# Holding a Loop Phenylalanine: A Worked Example in Interface Design

The most distinctive feature of this site is a phenylalanine on a loop, a large greasy ring that a binder can surround. The target is a LysR family transcriptional regulator from Pandoraea, a member of a large family of bacterial DNA-binding proteins. The binder is a 93-residue helical miniprotein. Structures and outcomes alike are computed: a model predicts each interface and judges it, and nothing here has been measured.

Target sequence: MPAAIRNSLLWIFDAFERNETYIHKRMFGADAAYLNGLQCLAVIDKDAPWDGLLVCTSHVHHAALIREMPALRAHPVLGKWLYVPQSDPSFEAVAQRAVALVLAGDPRIGIEPRPRGPRRPRKSGPPRSRGPA

Starting binder sequence: MDEDAVRKALIKLVAKISRGEKISRDEIREALKYLDSREDIREFFRALVKRMGNSEEIHHFDTQLDNIEDSPDSEEAKVEFLFYLVSNFAQKQ

Modelled complex:
Amino acid sequence: MPAAIRNSLLWIFDAFERNETYIHKRMFGADAAYLNGLQCLAVIDKDAPWDGLLVCTSHVHHAALIREMPALRAHPVLGKWLYVPQSDPSFEAVAQRAVALVLAGDPRIGIEPRPRGPRRPRKSGPPRSRGPA
Amino acid sequence: MDEDAVRKALIKLVAKISRGEKISRDEIREALKYLDSREDIREFFRALVKRMGNSEEIHHFDTQLDNIEDSPDSEEAKVEFLFYLVSNFAQKQ
């Protein structure tokens, strides 16, 4: 059997495929959508509370986003983010709305990734060794 | 923090994960009890992920630690986060 992506929720990101700024990254059994360099959404199809959609946001936006999508709640582990489990009756409607907000550039959704650590400074001077050619 | 106890806990977890053994929440909680600051916990998780993950997973992990709550309940959130990470490593075999 070919090695297929096992995340059953990847279809949520289908609307992003035509967006030139969209980048999909897989990590630790989750799939994340980045738009314009911001991590916006993640989907996970494991066991609760790792089952559903995470909306990447910050505490200041919780009340407004929950008012708009009442099924959202703070994730019990990643509590700065909002979450709706796949088992929620509103799951698909919330996912569609979250995707639409992201595509519209809603400023409440999207987290700048942590900068990558600096590489060791390069030593001045010419390289001392040459690899076999 | 007790560096010797932390190092022993890291080596034990890495060995179990490398053998595909399940890690319990209690084992993770025990490892974390010697870590008193967010930066100590970050360094421990980083060392674990570095031995078991790839560069993108390390970067994503660093980002996600900022999302764990800084509250009394955040101790269990740290246990659950590490439990999720190691469970996904152990199941990739």
């Amino acid at each position: 059997m070919p090695a297929a992506i096992r995340n059953s929720l990847l279809w949520i990101f289908d609307a992003f495929e035509r967006n030139e700024t969209y980048i999909h990254k897989r990590m630790f059994g989750a799939d994340a959508a980045y738009l314009n360099g911001l991590q916006c959404l993640a989907v996970i199809d494991k066991d609760a509370p790792w089952d559903g959609l995470l909306v990447c946001t910050s505490h200041v936006h919780h009340a407004a986003l929950i008012r708009e999508m009442p099924a959202l709640r703070a994730h019990p582990v990643l509590g700065k983010w909002l979450y709706v489990p796949q088992s929620d009756p509103s799951f698909e409607a919330v996912a569609q709305r979250a995707v639409a907000l992201v595509l519209a550039g809603d400023p409440r959704i999207g987290i700048e990734p942590r900068p990558r650590g600096p590489r060791r400074p390069r030593k001045s001077g010419p390289p001392r060794s040459r690899g076999p050619a | 923090m007790d560096e010797d106890a932390v190092r022993k806990a890291l080596i034990k977890l890495v060995a179990k994960i490398s053998r595909g053994e399940k890690i319990s929440r209690d084992e993770i909680r025990e490892a974390l009890k010697y870590l008193d600051s967010r930066e100590d916990i970050r360094e421990f998780f980083r060392a674990l992920v570095k031995r078991m993950g790839n560069s993108e997973e390390i970067h994503h992990f660093d980002t996600q630690l900022d999302n764990i709550e800084d509250s009394p309940d955040s101790e269990e959130a740290k246990v659950e986060f590490l439990f999720y990470l190691v469970s996904n490593f152990a199941q990739k075999q």

The ring belongs to target F28. In the starting model, binder residues V49, E57, Y84, L85, N88 and F89 all rest against it. Nearby, target W50, V77, L78 and W81 extend the nonpolar surface, while target K25, K46, K80, R114 and R116 surround it with positive charge. Binder helix 4 runs past W81 toward R114, and helix 5 covers F28 and V77. Each trial below changes the current lead, meaning the best design so far.

## Helix 5 over F28 and V77, helix 4 beside W81

Trial 1 edits F61→M + E80→V + F89→Y. For binding to the target, this combination is predicted to be strongly detrimental. In the lead, F89 lies on target F28, F61 grazes the same ring, and E80 rests on target V77. The model finds no placement it trusts for the variant, so its new contacts cannot be read and the loss cannot be assigned to one edit. The starting design remains the lead.

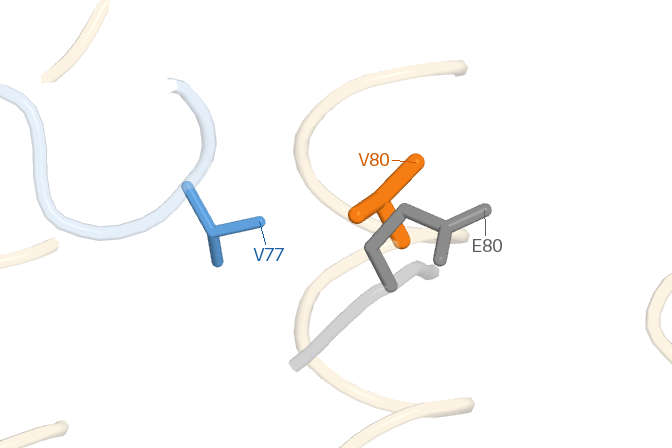
Close-up of E80→V near target V77, with the variant laid onto the earlier pose; the old side chain is gray, the new one orange and the target blue. Each close-up shows one of several predicted models, with close polar atoms joined by dashes; the discussion ignores those that don't recur across predictions.

Trial 2 edits N67→A. Following this edit, the binder is predicted to bind the target much more tightly. N67 sits on helix 4 against target L78 and W81, and its side chain hydrogen-bonds to W81. Alanine gives up that bond but keeps the nonpolar contacts and the backbone hydrogen bonds to target G79 and K80. The pose also shifts, bringing F61 onto target F28 and T63 onto W81. A likely reason is that a small nonpolar side chain suits this greasy patch better than a polar one. A67 is carried forward.

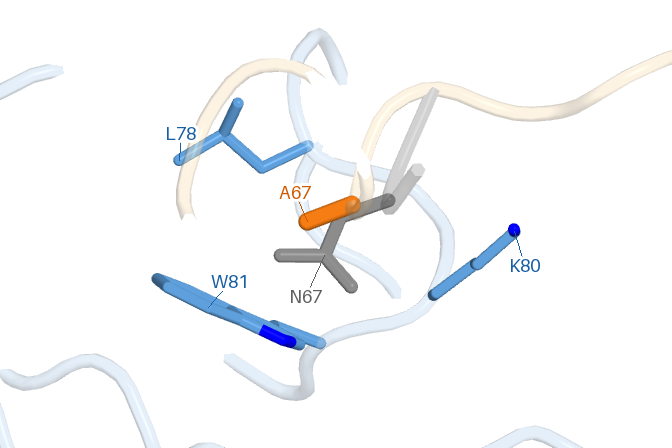
Close-up of N67→A with target L78, K80 and W81.

Trial 3 edits A47→L + E80→A. If this pair is tested, it should come out far behind the current lead, according to the prediction. A47, on helix 3, has no lasting contact with the target, while E80 rests on target V77. Again no reliable pose emerges, and the contacts do not explain which edit does the damage. The lead keeps A47 and E80.

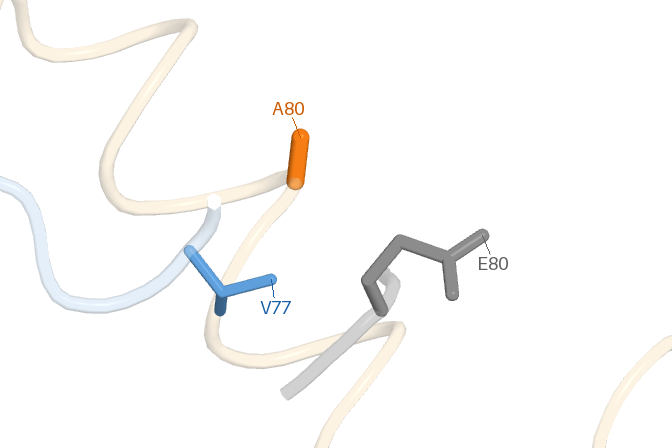
Close-up of E80→A near target V77, with the variant laid onto the earlier pose.

Trial 4 edits A77→G + E80→D. The verdict on the modelled variant is detrimental, by a large margin. Both lead residues rest on target V77; glycine and aspartate only graze it. A new salt bridge between binder E56 and target K25 does not make up the difference. The shorter side chains probably cover V77 less well, though the two edits are not separated. Neither is kept.

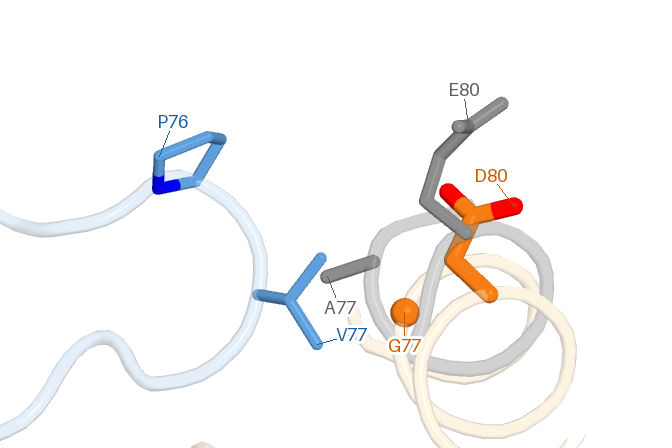
Close-up of A77→G and E80→D with target P76 and V77.

## The R114 edge and the aromatic face of helix 5

Trial 5 edits R46→K. The predicted outcome for engagement of the target is no real change. R46, on helix 3, sits near target R114, where two positive charges face each other. Lysine has no steady contact there. It keeps the same charge, which may be why so little changes. R46 stays in the lead.

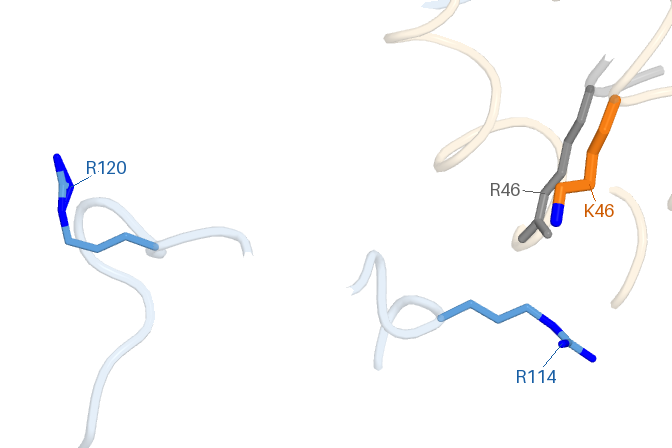
Close-up of R46→K with target R114 and R120.

Trial 6 edits F81→V + Y84→M. For binding to the target, the pair is predicted to be strongly detrimental. F81 lies on target L78; valine merely skims W50 and V77. Y84 rests on target F28 and W50, and its side chain hydrogen-bonds to the backbone of F28. Methionine keeps only the W50 contact, and binder F61 also comes away from F28. The likely cost is lost aromatic surface together with a lost hydrogen bond. The lead retains both aromatics.

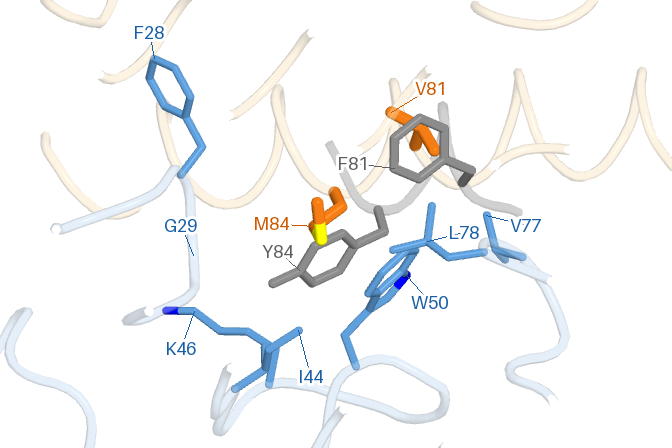
Close-up of F81→V and Y84→M with target F28, G29, I44, K46, W50, V77 and L78.

Trial 7 edits V49→R + E69→K + E80→L. Following these edits, the binder is predicted to bind the target far less tightly. In the lead, V49 rests on target F28, E80 on target V77, and E69 on target G79 while hydrogen-bonding to target H59. The variant has no dependable pose. Two added positive charges facing an already positive target may contribute, but the edits cannot be told apart. All three are dropped.

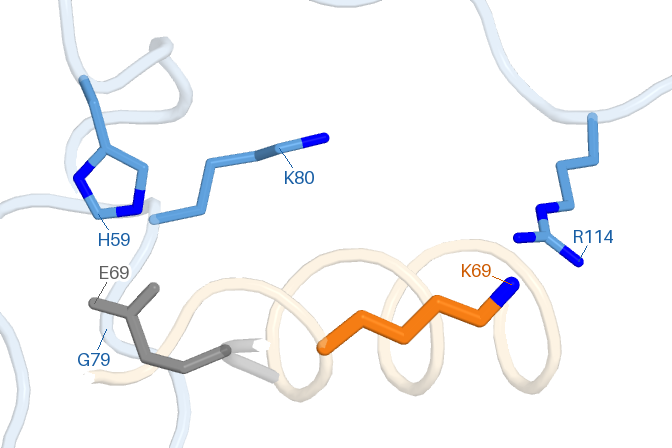
Close-up of E69→K with target H59, G79, K80 and R114.

Trial 8 edits R42→Y + F89→H. If this pair is tested, the model expects it to land far behind the current lead. R42 lies along target R114 despite the like charge, and F89 covers target F28. Neither replacement makes a steady contact. Binder H59 gains a hydrogen bond to the backbone of R114, but binder N88 leaves F28. Histidine is smaller and more polar than phenylalanine, which plausibly weakens the cover over F28. The lead is unchanged.

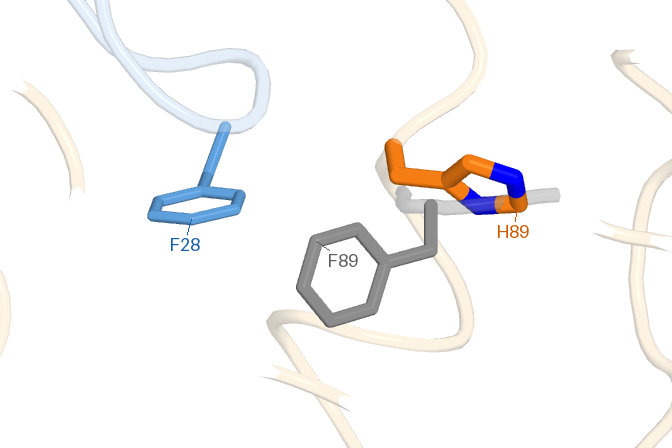
Close-up of F89→H with target F28.

## The W81 strand and the K46 edge

Trial 9 edits Q64→L + L85→I + Q91→E. The verdict on the modelled variant is beneficial, by a clear margin. Q64, on helix 4, touches target M27, L78 and W81; leucine touches M27, F28 and W81. I85 stays on F28 as L85 did, and E91 forms a salt bridge with target K46, which Q91 only grazed. Leucine's nonpolar side chain fits these greasy neighbors, though the gain belongs to the three edits together. L64, I85 and E91 join A67 in the lead.

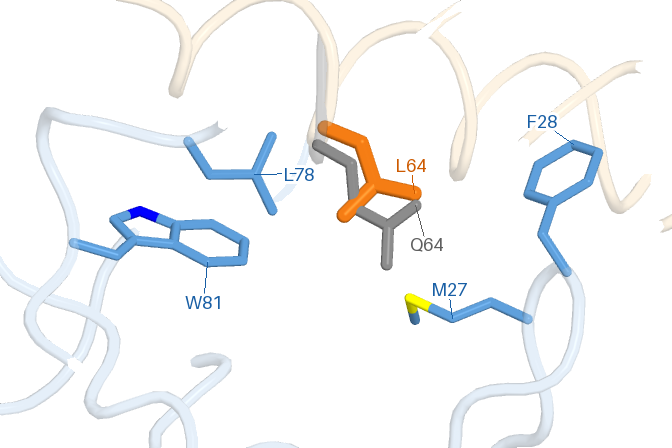
Close-up of Q64→L with target M27, F28, L78 and W81.

Trial 10 edits F81→L + Y84→H. The predicted outcome for engagement of the target is no real change. Leucine grazes target W50, V77 and L78 where F81 rested firmly on L78. Histidine gives up Y84's contact with the F28 ring but keeps the hydrogen bond to the F28 backbone and the contact with W50. Keeping that bond may explain why this pair holds level where valine and methionine did not. The lead keeps F81 and Y84.

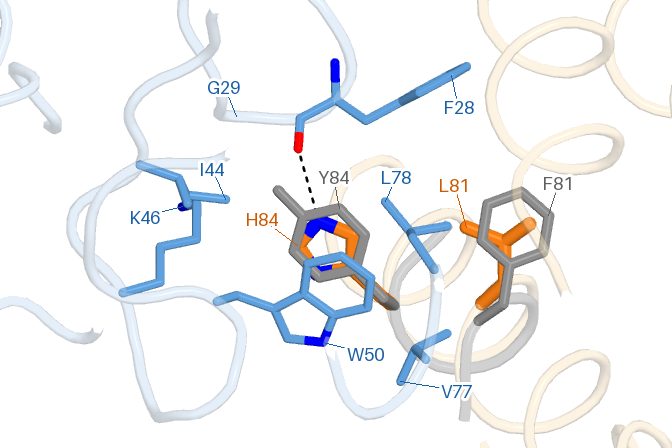
Close-up of F81→L and Y84→H with target F28, G29, I44, K46, W50, V77 and L78.

Trial 11 edits E91→R. For binding to the target, this edit is predicted to be neutral. E91 is paired with target K46; arginine, with the opposite charge, loses the salt bridge and finds no steady partner. The bridge therefore seems to add little on its own. E91 remains in the lead.

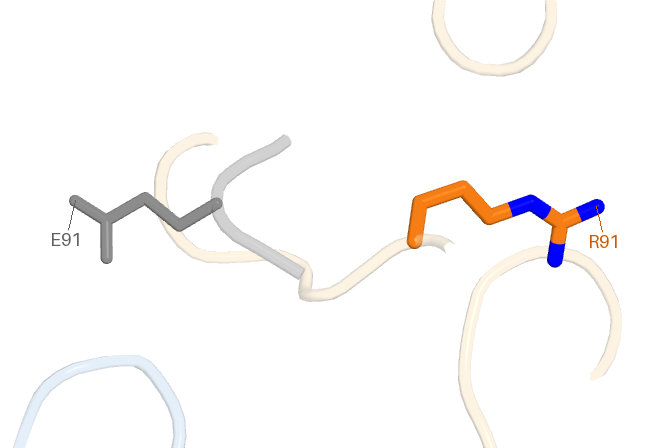
Close-up of E91→R, with the old binder laid onto the new pose; no target residue is close enough to be drawn.

Trial 12 edits R42→K + D66→E + F81→Y. Following these edits, the binder is predicted to bind the target far less tightly. On helix 4, D66 forms a salt bridge with target R114 and a backbone hydrogen bond to K80; glutamate only skims K80. Y81 still rests on target V77 and L78, and K42 has no steady contact. The lost anchoring at position 66 is a plausible cause, since the added length of glutamate may not suit this spot, but the trial does not isolate it. None of the three is kept.

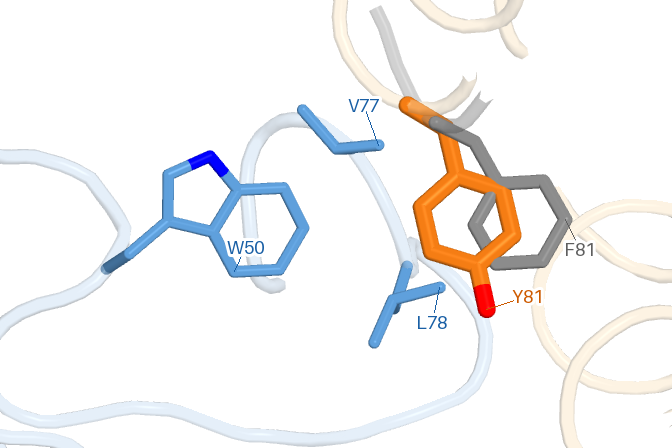
Close-up of F81→Y with target W50, V77 and L78.

Trial 13 edits R42→A + E91→S. If this pair is tested, it is predicted to come out level with the current lead. R42 sits near the like-charged R114 of the target, and E91 holds target K46; alanine and serine touch nothing steadily. Binder E56 also loses its salt bridge with target R116, while binder H60 gains a hydrogen bond to the backbone of R26. These small exchanges at the rim seem to balance. The lead stands.

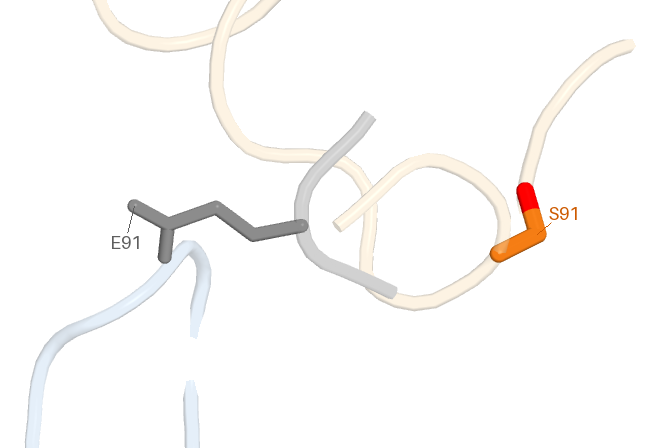
Close-up of E91→S, with the old binder laid onto the new pose; no target residue is close enough to be drawn.

## The K25 and R116 edge, and the G79–K80 loop

Trial 14 edits E56→L + N88→G. The verdict on the modelled variant is detrimental, by a large margin. E56 pairs with target R116, and N88 rests on target F28. Leucine only skims K25 and R116, and glycine only skims F28 and G29. Losing a negative charge beside two positive residues, and a side chain beside F28, could each hurt; the trial cannot say which matters more. Both original residues stay.

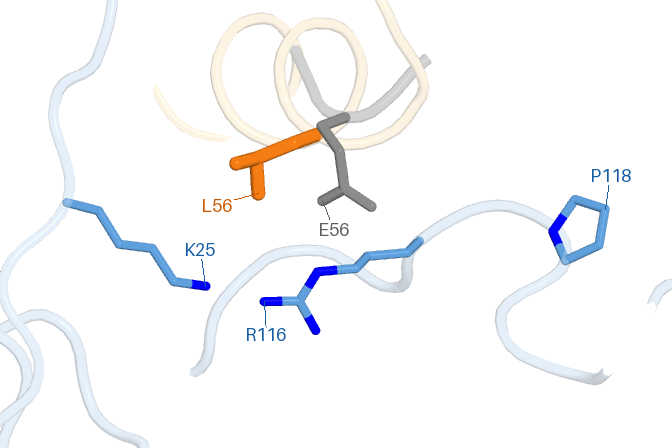
Close-up of E56→L with target K25, R116 and P118.

Trial 15 edits A90→L. The predicted outcome for engagement of the target is no real change. Position 90, on helix 5, has no steady target contact with either side chain, which fits the flat result. Elsewhere, binder N88 gains a hydrogen bond to the backbone of F28, while binder L64 loses touch with target M27. A90 is retained.

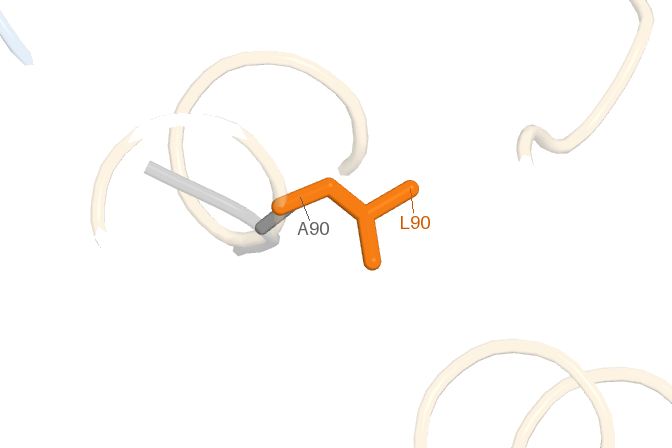
Close-up of A90→L; no target residue is close enough to be drawn.

Trial 16 edits E69→Q. For binding to the target, this edit is predicted to be detrimental, by a clear margin. E69 hydrogen-bonds to target H59 and rests on H59 and G79. Glutamine only grazes K80, and the nearby backbone hydrogen bond from D66 to K80 disappears. Glutamine lacks glutamate's charge and, in this model, replaces its contacts with almost nothing. E69 stays for now.

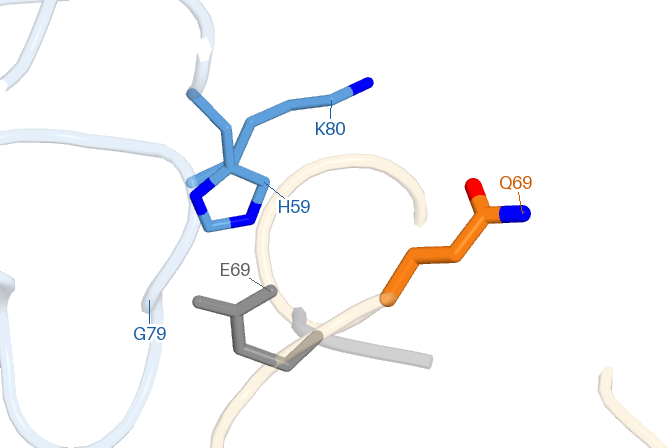
Close-up of E69→Q with target H59, G79 and K80.

Trial 17 edits D62→Q + D66→K + E69→R. Following these edits, the binder is predicted to bind the target far less tightly. In the lead, D62 lies against target R114, D66 forms a salt bridge with it, and E69 holds target H59. The model offers no pose worth reading for the variant. Replacing acids with lysine and arginine near target K80 and R114 probably creates repulsion, but the three edits are not separated. The lead keeps its acids.

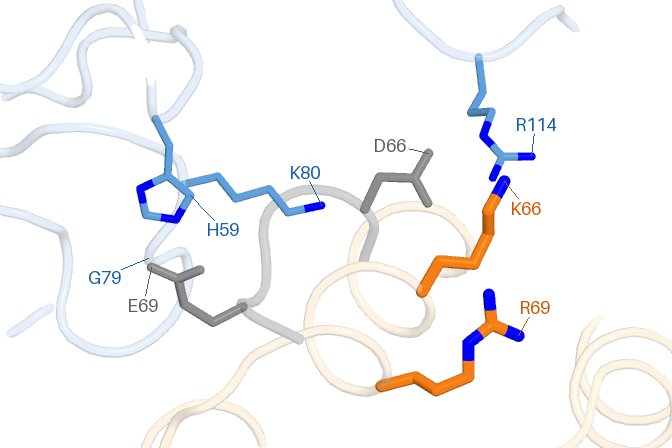
Close-up of D66→K and E69→R with target H59, G79, K80 and R114, with the variant laid onto the earlier pose.

Trial 18 edits I68→V + E69→L. If this pair is tested, the prediction puts it clearly ahead of the current lead. V68 skims target V77, L78 and G79 much as I68 did. L69 gives up the hydrogen bond to target H59 but rests on G79 and K80, and binder E80 and F81 both settle onto target V77. Leucine may succeed where glutamine did not because it replaces the polar contact with nonpolar packing, although V68 came with it. V68 and L69 are carried forward.

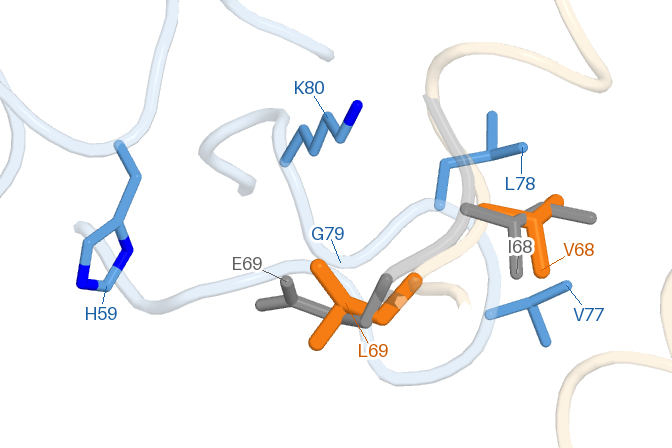
Close-up of I68→V and E69→L with target H59, V77, L78, G79 and K80.

## Helix 4 and the F28 ring

Trial 19 edits G53→V + F61→Q. The verdict on the modelled variant is detrimental, by a clear margin. V53 gains a contact with target F28, and Q61 still touches that ring as F61 did. The pose shifts, however: binder E56 loses its salt bridge with target K25, and binder H60 loses both F28 and its hydrogen bond to the R26 backbone. A polar glutamine is probably a poorer partner for the ring than phenylalanine, but G53→V may share the blame. Neither edit is kept.

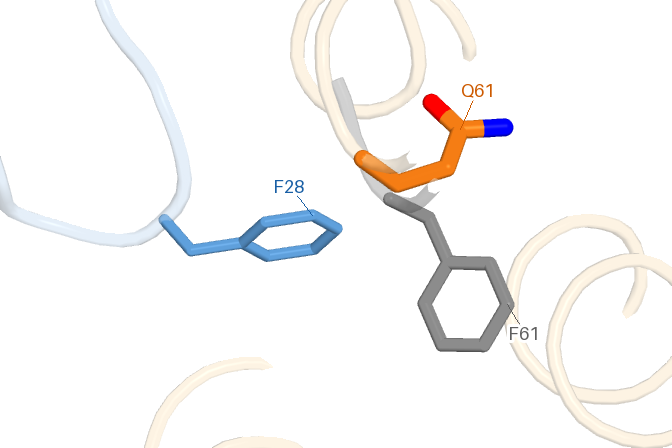
Close-up of F61→Q with target F28.

The best design overall is therefore the lead from trial 18. It differs from the start by Q64→L, N67→A, I68→V, E69→L, L85→I and Q91→E, and is predicted to bind far more tightly than the starting design.

Final binder sequence: MDEDAVRKALIKLVAKISRGEKISRDEIREALKYLDSREDIREFFRALVKRMGNSEEIHHFDTLLDAVLDSPDSEEAKVEFLFYIVSNFAEKQ

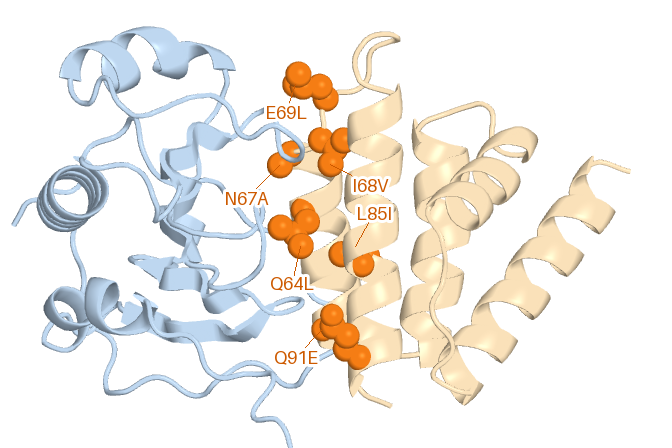
The whole final complex, with the target pale blue, the binder pale orange and the side chains that differ from the start shown as orange spheres.

## What this target wants from a binder

The predictions favor a nonpolar, partly aromatic enclosure for target F28. Binder F61, L64, Y84, I85 and F89 supply it in the final model. Every trial that replaces F61 or F89 loses ground, though always alongside another edit. At position 84, a side chain that still hydrogen-bonds to the F28 backbone appears safer than one that cannot.

Beside target L78 and W81, position 67 favors a small alanine; this is the clearest lesson, because that edit was tried alone. Leucine at 64 suits the neighboring surface, with its credit shared. At position 69, near target G79 and K80, leucine looks favorable together with V68, glutamine alone looks unfavorable, and lysine and arginine appear only in failing combinations.

Toward the positive rim, the predictions favor keeping D66 near target R114 and K80, and E56 near K25 and R116. Around target V77, they favor leaving A77 and E80 alone: every combination that changes E80 does badly, though none isolates it.

Other positions look tolerant. Changing R46, A90 or E91 alone makes little difference, and R42→A is harmless alongside E91→S. A salt bridge at the edge, such as E91 with target K46, should not be expected to carry the interface. What to avoid is added positive charge near R114, polar replacements against F28, and shortened side chains over V77.